# Nanobody mutations against a bacterial nucleotidyltransferase domain

Target, a bacterial nucleotidyltransferase domain-containing protein (possibly one domain of it): MLNGIVEILKKYLDPERIILFGSRTKENFYKNADFDIAVDNKKVDIRKKRKIMEAIEEVAGLYSCDLVFLGSVEKDFRNIILNTGKVIYERGRKG

Starting nanobody (VHH): QVQLVESGGGLVQPGRSLRLSCAASGYDFSDDIMAWYRQAPGKQRELVASILPLGNAYYADSVKGRFTISRDNGKNTVYLQMNSLKPEDTAVYYCNVETKGYWGQGTQVTVSS

Backbone model:
């Protein structure tokens, strides 16, 4: 499932990194299982974002996903994501 | 015309609670990340809480366990429940749409004995 999401994001966005952030807590356990996913890209237009989210929904099964563009969020929120998230994909070695 | 209007601020004693509201008009924020920021005199504006479209929330360490952000997309409104208020929470609180640059005018919260 995460591998499917990673492949979709690679196809549409070619990100340098994909970061899984957020975690199930006791308070989050009673919601539908959600993945909060960040990419280091800047935001894309609404039509492209909708295509990406539709593709993700097809592979996510019972899980839902929010997609965050780190290149476009405010610094303080970006730092929370970077400090608490896990890199689940990184494009090759640095060049 | 996009407007964000914060309300619910006031003067309260330490240990009390306030609930802030941010009503949006002219734009539907259901698919946006909404946030509360605050700015105390002489300090930089800082993030208090963010809430993603599906409802997952993130908080600054200084307010974790005391503040709760929530959203009601049907009313195009974001809330901040502030419990166990402390004098250091005194600030102007601003509602913000992440990535879009829309900011409200702010509501003053003053926590004083």
């Amino acid at each position: 499932m995460l591998n499917g999401i990673v492949e979709i994001l690679k196809k549409y966005l070619d990100p340098e990194r994909i970061i899984l952030f957020g975690s199930r807590t006791k308070e989050n356990f009673y919601k539908n299982a959600d993945f909060d996913i960040a990419v280091d890209n800047k935001k894309v237009d609404i039509r492209k974002k909708r295509k990406i989210m539709e593709a993700i929904e097809e592979v996510a099964g019972l899980y839902s996903c929010d997609l965050v563009f780190l290149g476009s969020v405010e610094k303080d929120f970006r730092n929370i994501i970077l400090n608490t998230g896990k890199v689940i994909y990184e494009r090759g070695r640095k060049g | 015309q996009v407007q964000l209007v914060e309300s619910g601020g006031g003067l309260v004693q330490p240990g009390r609670s306030l609930r802030l509201s941010c009503a949006a008009s002219g734009y539907d924020f259901s698919d946006d990340i909404m946030a509360w920021y605050r700015q105390a005199p002489g300090k930089q504006r800082e993030l208090v809480a963010s809430i993603l479209p599906l409802g997952n929330a993130y908080y600054a360490d200084s307010v974790k366990g005391r503040f709760t952000i929530s959203r009601d997309n049907g009313k195009n409104t974001v809330y901040l429940q502030m419990n166990s208020l402390k004098p250091e929470d005194t600030a102007v609180y601003y509602c913000n749409v992440e990535t879009k640059g829309y900011w409200g005018q702010g509501t003053q919260v003053t926590v004083s004995s």

The site combined a hydrophobic patch (target F21, V68, F77 and I80) with acidic residues (target D36, D66, E74 and D76). The binder's CDR2 reached across F21, D36, D66 and F77, while CDR3 met the target loop from S72 to E74. CDR1 and the framework added further contacts. Residues are numbered sequentially along each chain, not by an antibody scheme.

All structures and binding effects described here were computed, not measured. Each design was made from, and compared with, the best one so far, called the parent.

## 1. E98R

With E98R in CDR3, the modelled interface deteriorated. The binder's glutamate had rested against target E74 and hydrogen-bonded to its backbone. Arginine might seem a natural partner for an acidic residue, but the variant could not be placed reliably, perhaps because the longer side chain did not fit. The starting design remained the parent.

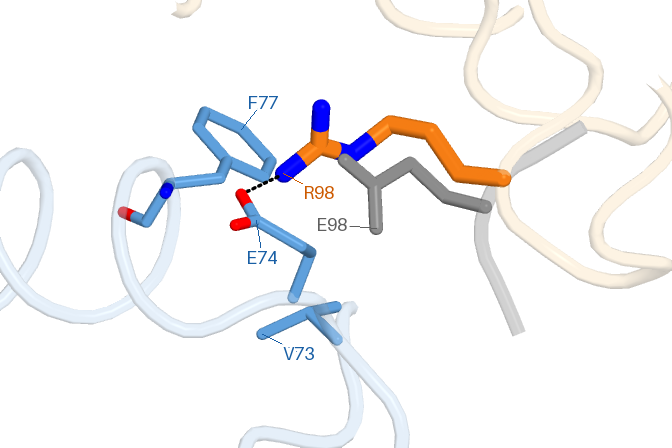
E98R near target V73, E74 and F77, with the old side chain in gray, the new one in orange and target residues in blue. These views use one predicted model apiece and draw its polar contacts as dashes; some don't hold up in repeat predictions, and the text doesn't count them.

## 2. L52I and G55L

The CDR2 pair L52I and G55L scored far below the parent and was dropped. Binder L52 had lain against target F21, D36, D66 and F77, whereas G55 had no lasting contact. No dependable pose emerged. Either reshaping the leucine or replacing a flexible glycine could have disturbed the loop, and this design could not separate the two.

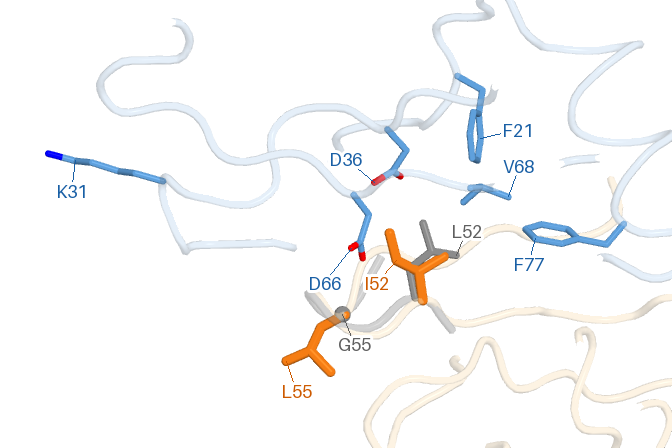
L52I and G55L with target F21, K31, D36, D66, V68 and F77.

## 3. L52I

L52I alone was predicted to impair binding severely, again leaving the pose uncertain. It was therefore enough to cause a large loss without G55L. Isoleucine is as hydrophobic as leucine but branches closer to the backbone, so the surface around target F21 and F77 probably required a particular shape. Leucine stayed.

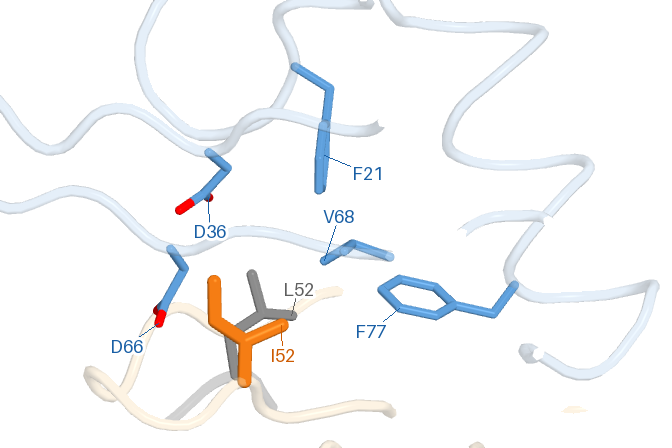
L52I among target F21, D36, D66, V68 and F77.

## 4. E98Y

The modelled interaction became much weaker with E98Y in CDR3. No reliable arrangement replaced the glutamate's hydrogen bond to the backbone of target E74. As with arginine, the side chain may have been too large, and a rigid ring has fewer ways to adjust. The mutation was discarded.

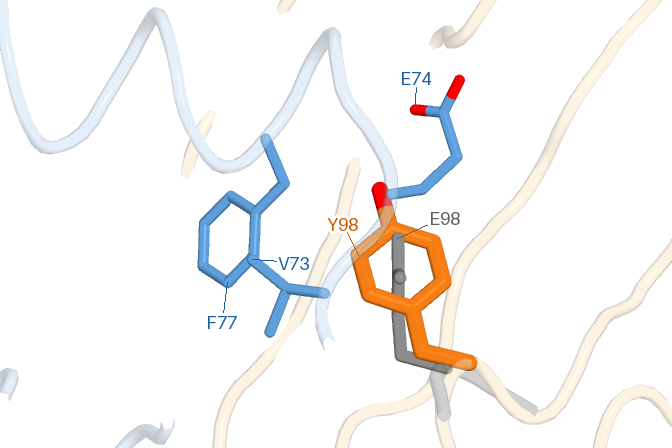
E98Y beside target V73, E74 and F77.

## 5. T99Y

T99Y, also in CDR3, improved the modelled interface. The binder's threonine had touched target S72 and V73 and made a backbone hydrogen bond to target K43. Tyrosine kept the S72 and V73 contacts, packed against K43 and F69, and traded the old hydrogen bond for one to the F69 backbone. A broad ring with a polar tip seemed to suit this surface. This design became the parent.

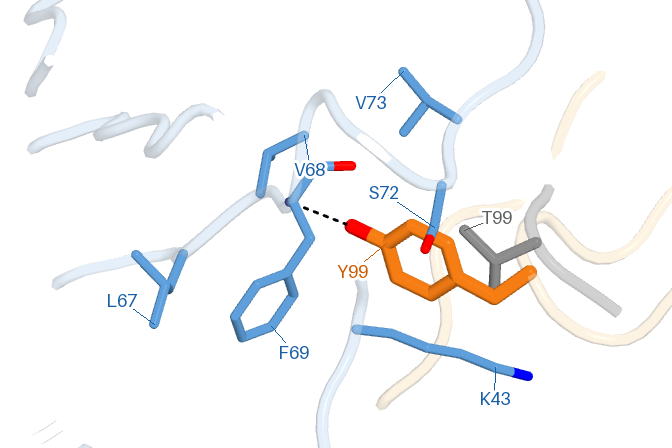
T99Y with target K43, L67, V68, F69, S72 and V73.

## 6. L54P

L54P in CDR2 scored far below the new parent. Binder L54 had covered target D34, S64, C65 and D66, with its backbone hydrogen-bonded to D66. Proline lacks a backbone NH and restricts loop geometry, either of which could explain why the variant found no convincing pose. It was not kept.

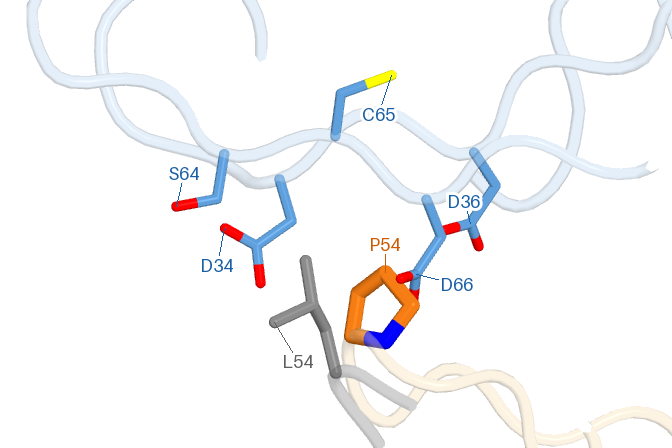
L54P, laid onto the earlier design's pose, near target D34, D36, S64, C65 and D66.

## 7. M34V

M34V in CDR1 left predicted binding essentially unchanged. Neither methionine nor valine touched the target consistently. This position usually points into a nanobody's core, where the smaller hydrophobic residue was apparently tolerated. The parent was retained.

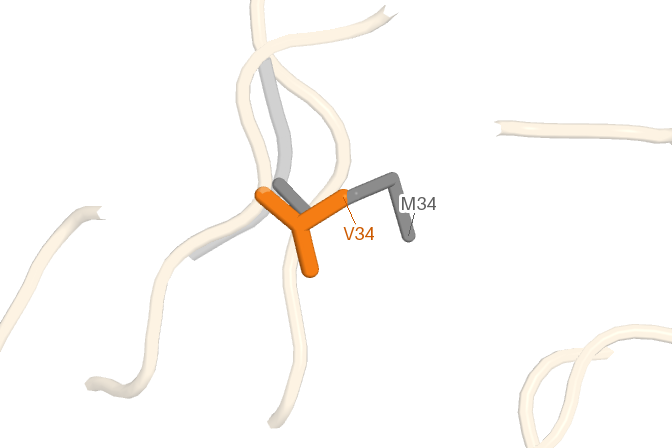
M34V, with no target residue close enough to be drawn.

## 8. N56Y

With N56Y in CDR2, the modelled interface deteriorated sharply. The binder's asparagine had sat against target D36 and hydrogen-bonded to it, and the variant had no trustworthy pose. Tyrosine can also donate a hydrogen bond, but its hydroxyl lies much farther from the backbone and probably could not replace the compact amide. Asparagine stayed.

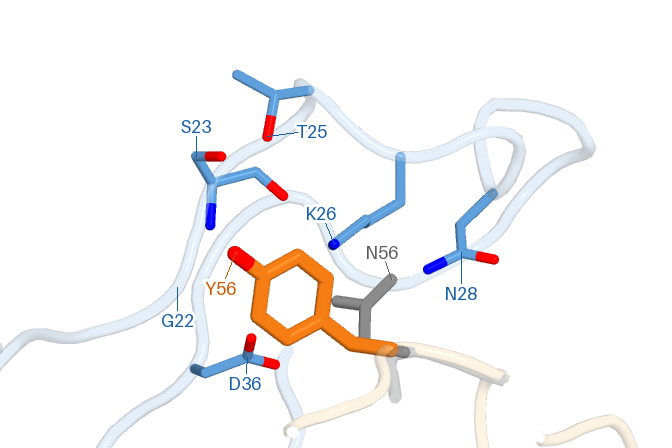
N56Y with target G22, S23, T25, K26, N28 and D36.

## 9. D31Y and S50D

Together, D31Y in CDR1 and S50D in CDR2 were predicted to impair binding greatly. In the parent, binder D31 formed a salt bridge with target R50, and binder S50 touched target F77. The variant adopted a different pose, with Y31 against target G4, E7 and I8 and D50 paired with target K51. These new contacts evidently did not make up for leaving the original arrangement. Neither mutation could be blamed individually, and both were dropped.

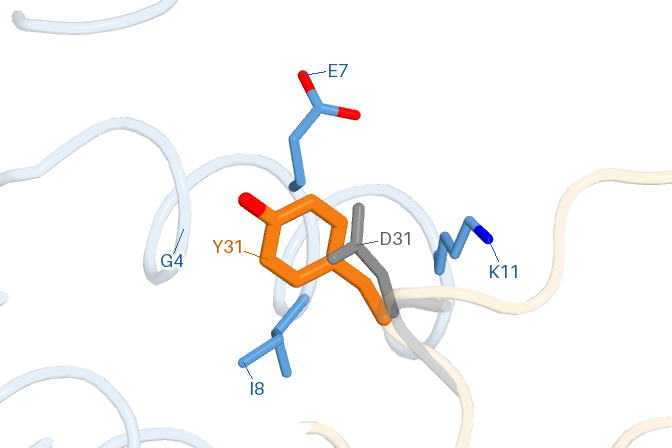
D31Y near target G4, E7, I8 and K11, with the old binder laid onto the new pose.

## 10. L52R

L52R in CDR2 made the modelled interaction far weaker and was set aside. In this parent, the binder's leucine contacted target V68 as well as F21, D36, D66 and F77. The two aspartates might have welcomed arginine, yet no reliable pose resulted. A long, charged side chain probably could not reproduce leucine's fit against the hydrophobic residues.

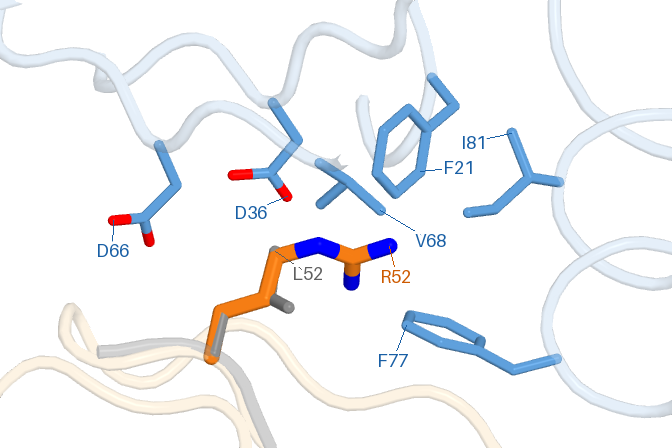
L52R, laid onto the earlier design's pose, among target F21, D36, D66, V68, F77 and I81.

## 11. Y99L

Y99L in CDR3 scored well below the parent, a large loss. Leucine still touched target S72 and V73 and made a backbone hydrogen bond to K43, much as threonine had. It lost tyrosine's packing against K43 and F69 and the hydrogen bond to the F69 backbone. Hydrophobicity alone seemed insufficient, and tyrosine stayed.

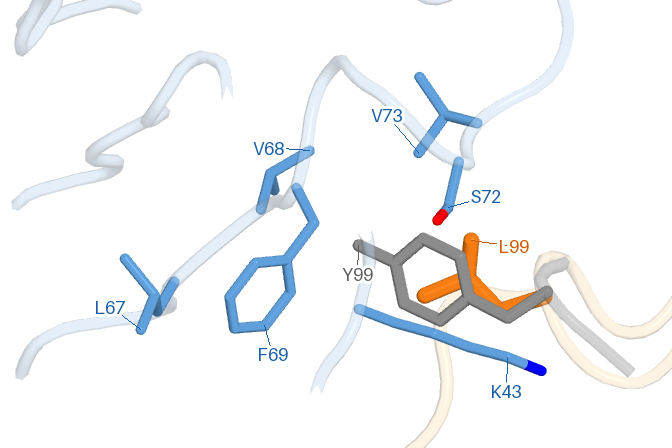
Y99L beside target K43, L67, V68, F69, S72 and V73.

## 12. P53R

P53R in CDR2 was predicted to impair binding. Proline had simply rested on target D66. Arginine kept that contact and added a salt bridge and a backbone hydrogen bond to D66, plus a hydrogen bond to the target C65 backbone. However, neighbouring binder L54 lost both its packing and its backbone hydrogen bond with D66. Proline may have held the loop in a shape worth more than the new polar contacts, and it was retained.

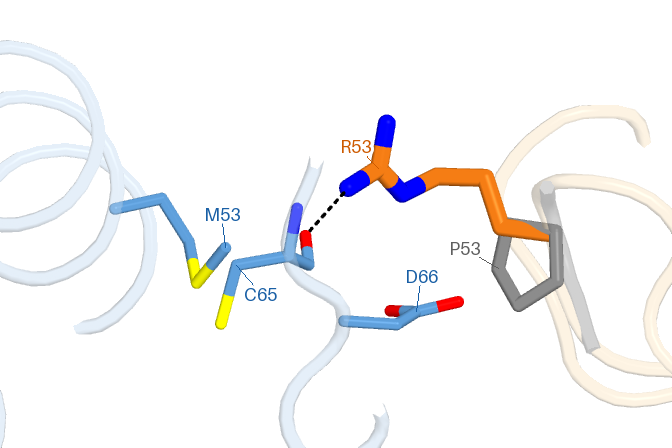
P53R with target M53, C65 and D66.

## 13. S50D

On its own, S50D in CDR2 caused the modelled interface to deteriorate greatly, with no dependable pose. The binder's serine had lain against target F77, where a carboxylate would probably lose hydration without gaining a partner. S50D was thus sufficient for a large loss, leaving the effect of D31Y in design 9 unknown. The parent stood.

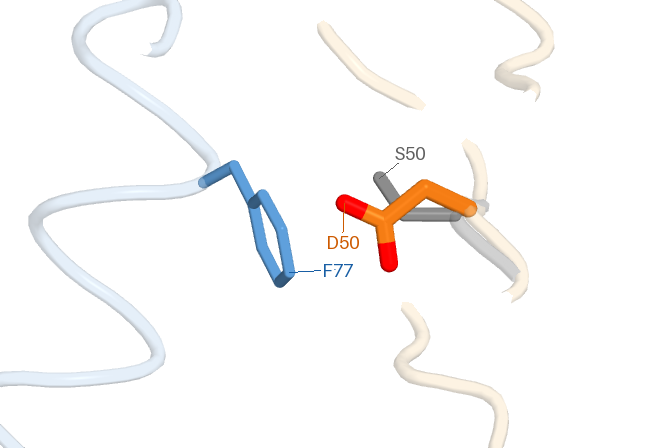
S50D, laid onto the earlier design's pose, beside target F77.

## 14. E98Q

The modelled interaction grew stronger with E98Q in CDR3. Glutamine kept the hydrogen bond to the target E74 backbone and packed against F77 instead of V73 and E74. Elsewhere, binder Y37 gained a hydrogen bond to E74, and binder D31 reached target I46. Unlike arginine or tyrosine, glutamine preserved glutamate's size, and it probably also relieved repulsion from E74. This design became the parent.

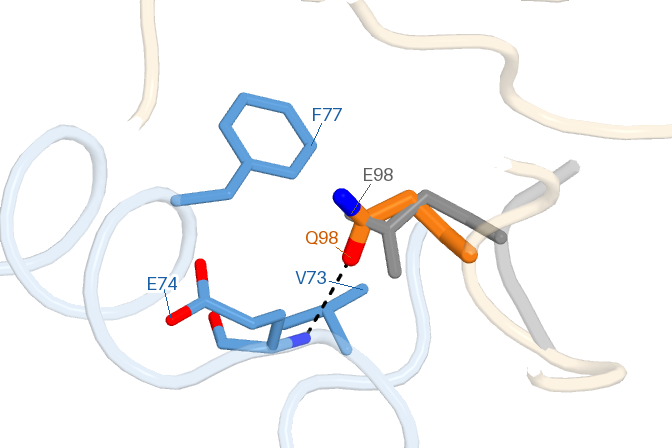
E98Q near target V73, E74 and F77.

## 15. L52G

L52G in CDR2 scored far below the parent and could not be positioned with confidence. Glycine removed the side chain that had spanned target F21, D36, D66, V68 and F77, and may also have loosened the loop. Together with isoleucine and arginine, it pointed to a need for leucine's particular size and shape. Leucine was kept.

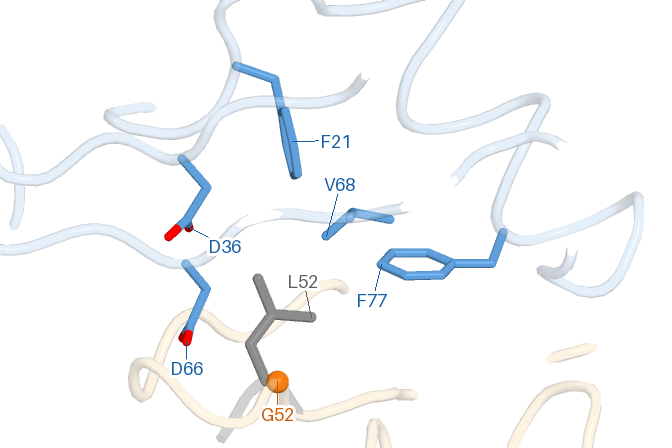
L52G, laid onto the earlier design's pose, among target F21, D36, D66, V68 and F77.

## 16. S50A and K100G

S50A in CDR2, combined with K100G in CDR3, was predicted to improve binding. Alanine touched target F77 as serine had, and its methyl group plausibly suited the ring better. Binder position 100 had no lasting contact before or after. Binder D31 switched its salt bridge from target R50 to K49, which it also packed against, and binder Q98 gained contact with target V73. Neither mutation could be credited alone, and both passed into the new parent.

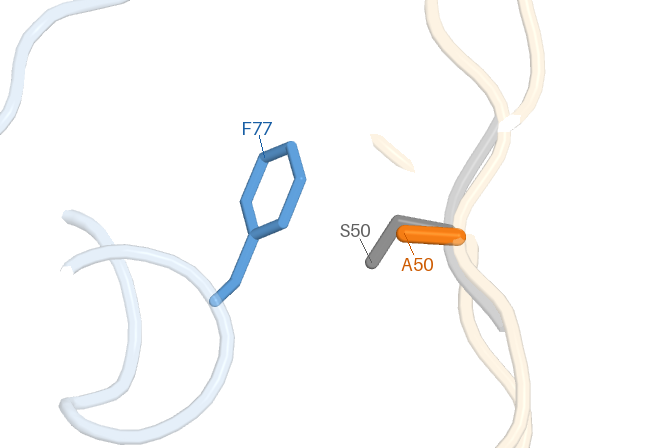
S50A beside target F77.

## 17. Y99T

Restoring threonine in CDR3 with Y99T weakened the modelled interaction. T99 touched target K43 and made a backbone hydrogen bond to it, but lost F69, S72 and V73. Binder D31 also parted from target K49. New contacts of binder L54 with target S64 and binder Y58 with target I80 apparently did not compensate. Tyrosine was retained, its advantage having held in a second sequence background.

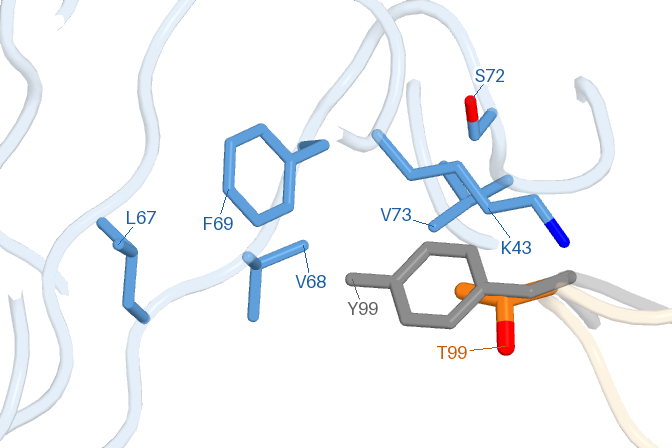
Y99T with target K43, L67, V68, F69, S72 and V73.

## 18. Y99R

Y99R in CDR3 scored far below the parent. Of tyrosine's contacts, arginine kept only target S72, and it brought a positive charge close to target K49. Binder D31 lost its salt bridge and packing with K49, and binder Q98 lost target V73, although binder Y58 gained target I80. Charge repulsion probably compounded the loss of the ring. The mutation was dropped.

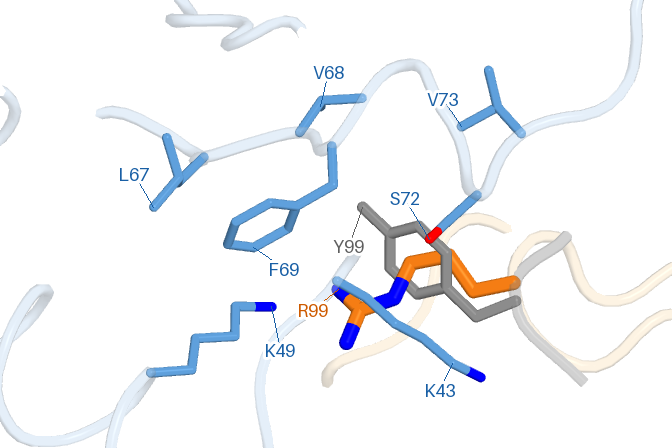
Y99R near target K43, K49, L67, V68, F69, S72 and V73.

## The resulting design

Design 16 was the best overall, carrying S50A, E98Q, T99Y and K100G. It scored far above the starting nanobody, and its interface was predicted with confidence.

Final sequence: QVQLVESGGGLVQPGRSLRLSCAASGYDFSDDIMAWYRQAPGKQRELVAAILPLGNAYYADSVKGRFTISRDNGKNTVYLQMNSLKPEDTAVYYCNVQYGGYWGQGTQVTVSS

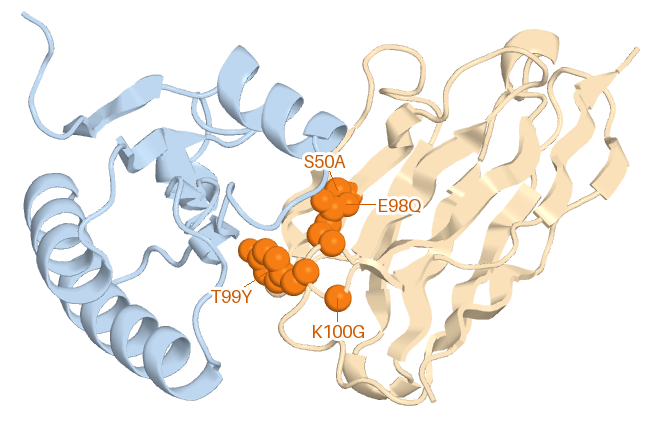
The whole final complex, with the target in pale blue, the binder in pale orange and side chains that differ from the start as orange spheres.

## What the predictions favor

The predictions favor a closely fitted CDR2. Binder position 52 needed leucine against target F21, V68 and F77, while P53 and L54 held the contact with target D66, and N56 offered a compact hydrogen-bonding group to target D36. Position 50, facing target F77, suited a small, uncharged residue, although alanine was tested only alongside K100G.

In CDR3, they favor glutamine at binder position 98, bonded to the target E74 backbone, and tyrosine at 99, reaching target F69. Binder D31 supplied an acidic partner for target K49. Binder I33, Y37, L47 and Y58 completed the interface but were never varied.

The changes to avoid were a reshaped or missing side chain at binder position 52, proline at 54, bulky replacements at 56 or 98, aspartate at 50 and loss of the tyrosine at 99. Despite the site's acidic residues, arginine scored below the parent at 52, 53, 98 and 99, suggesting that local fit mattered more than added positive charge.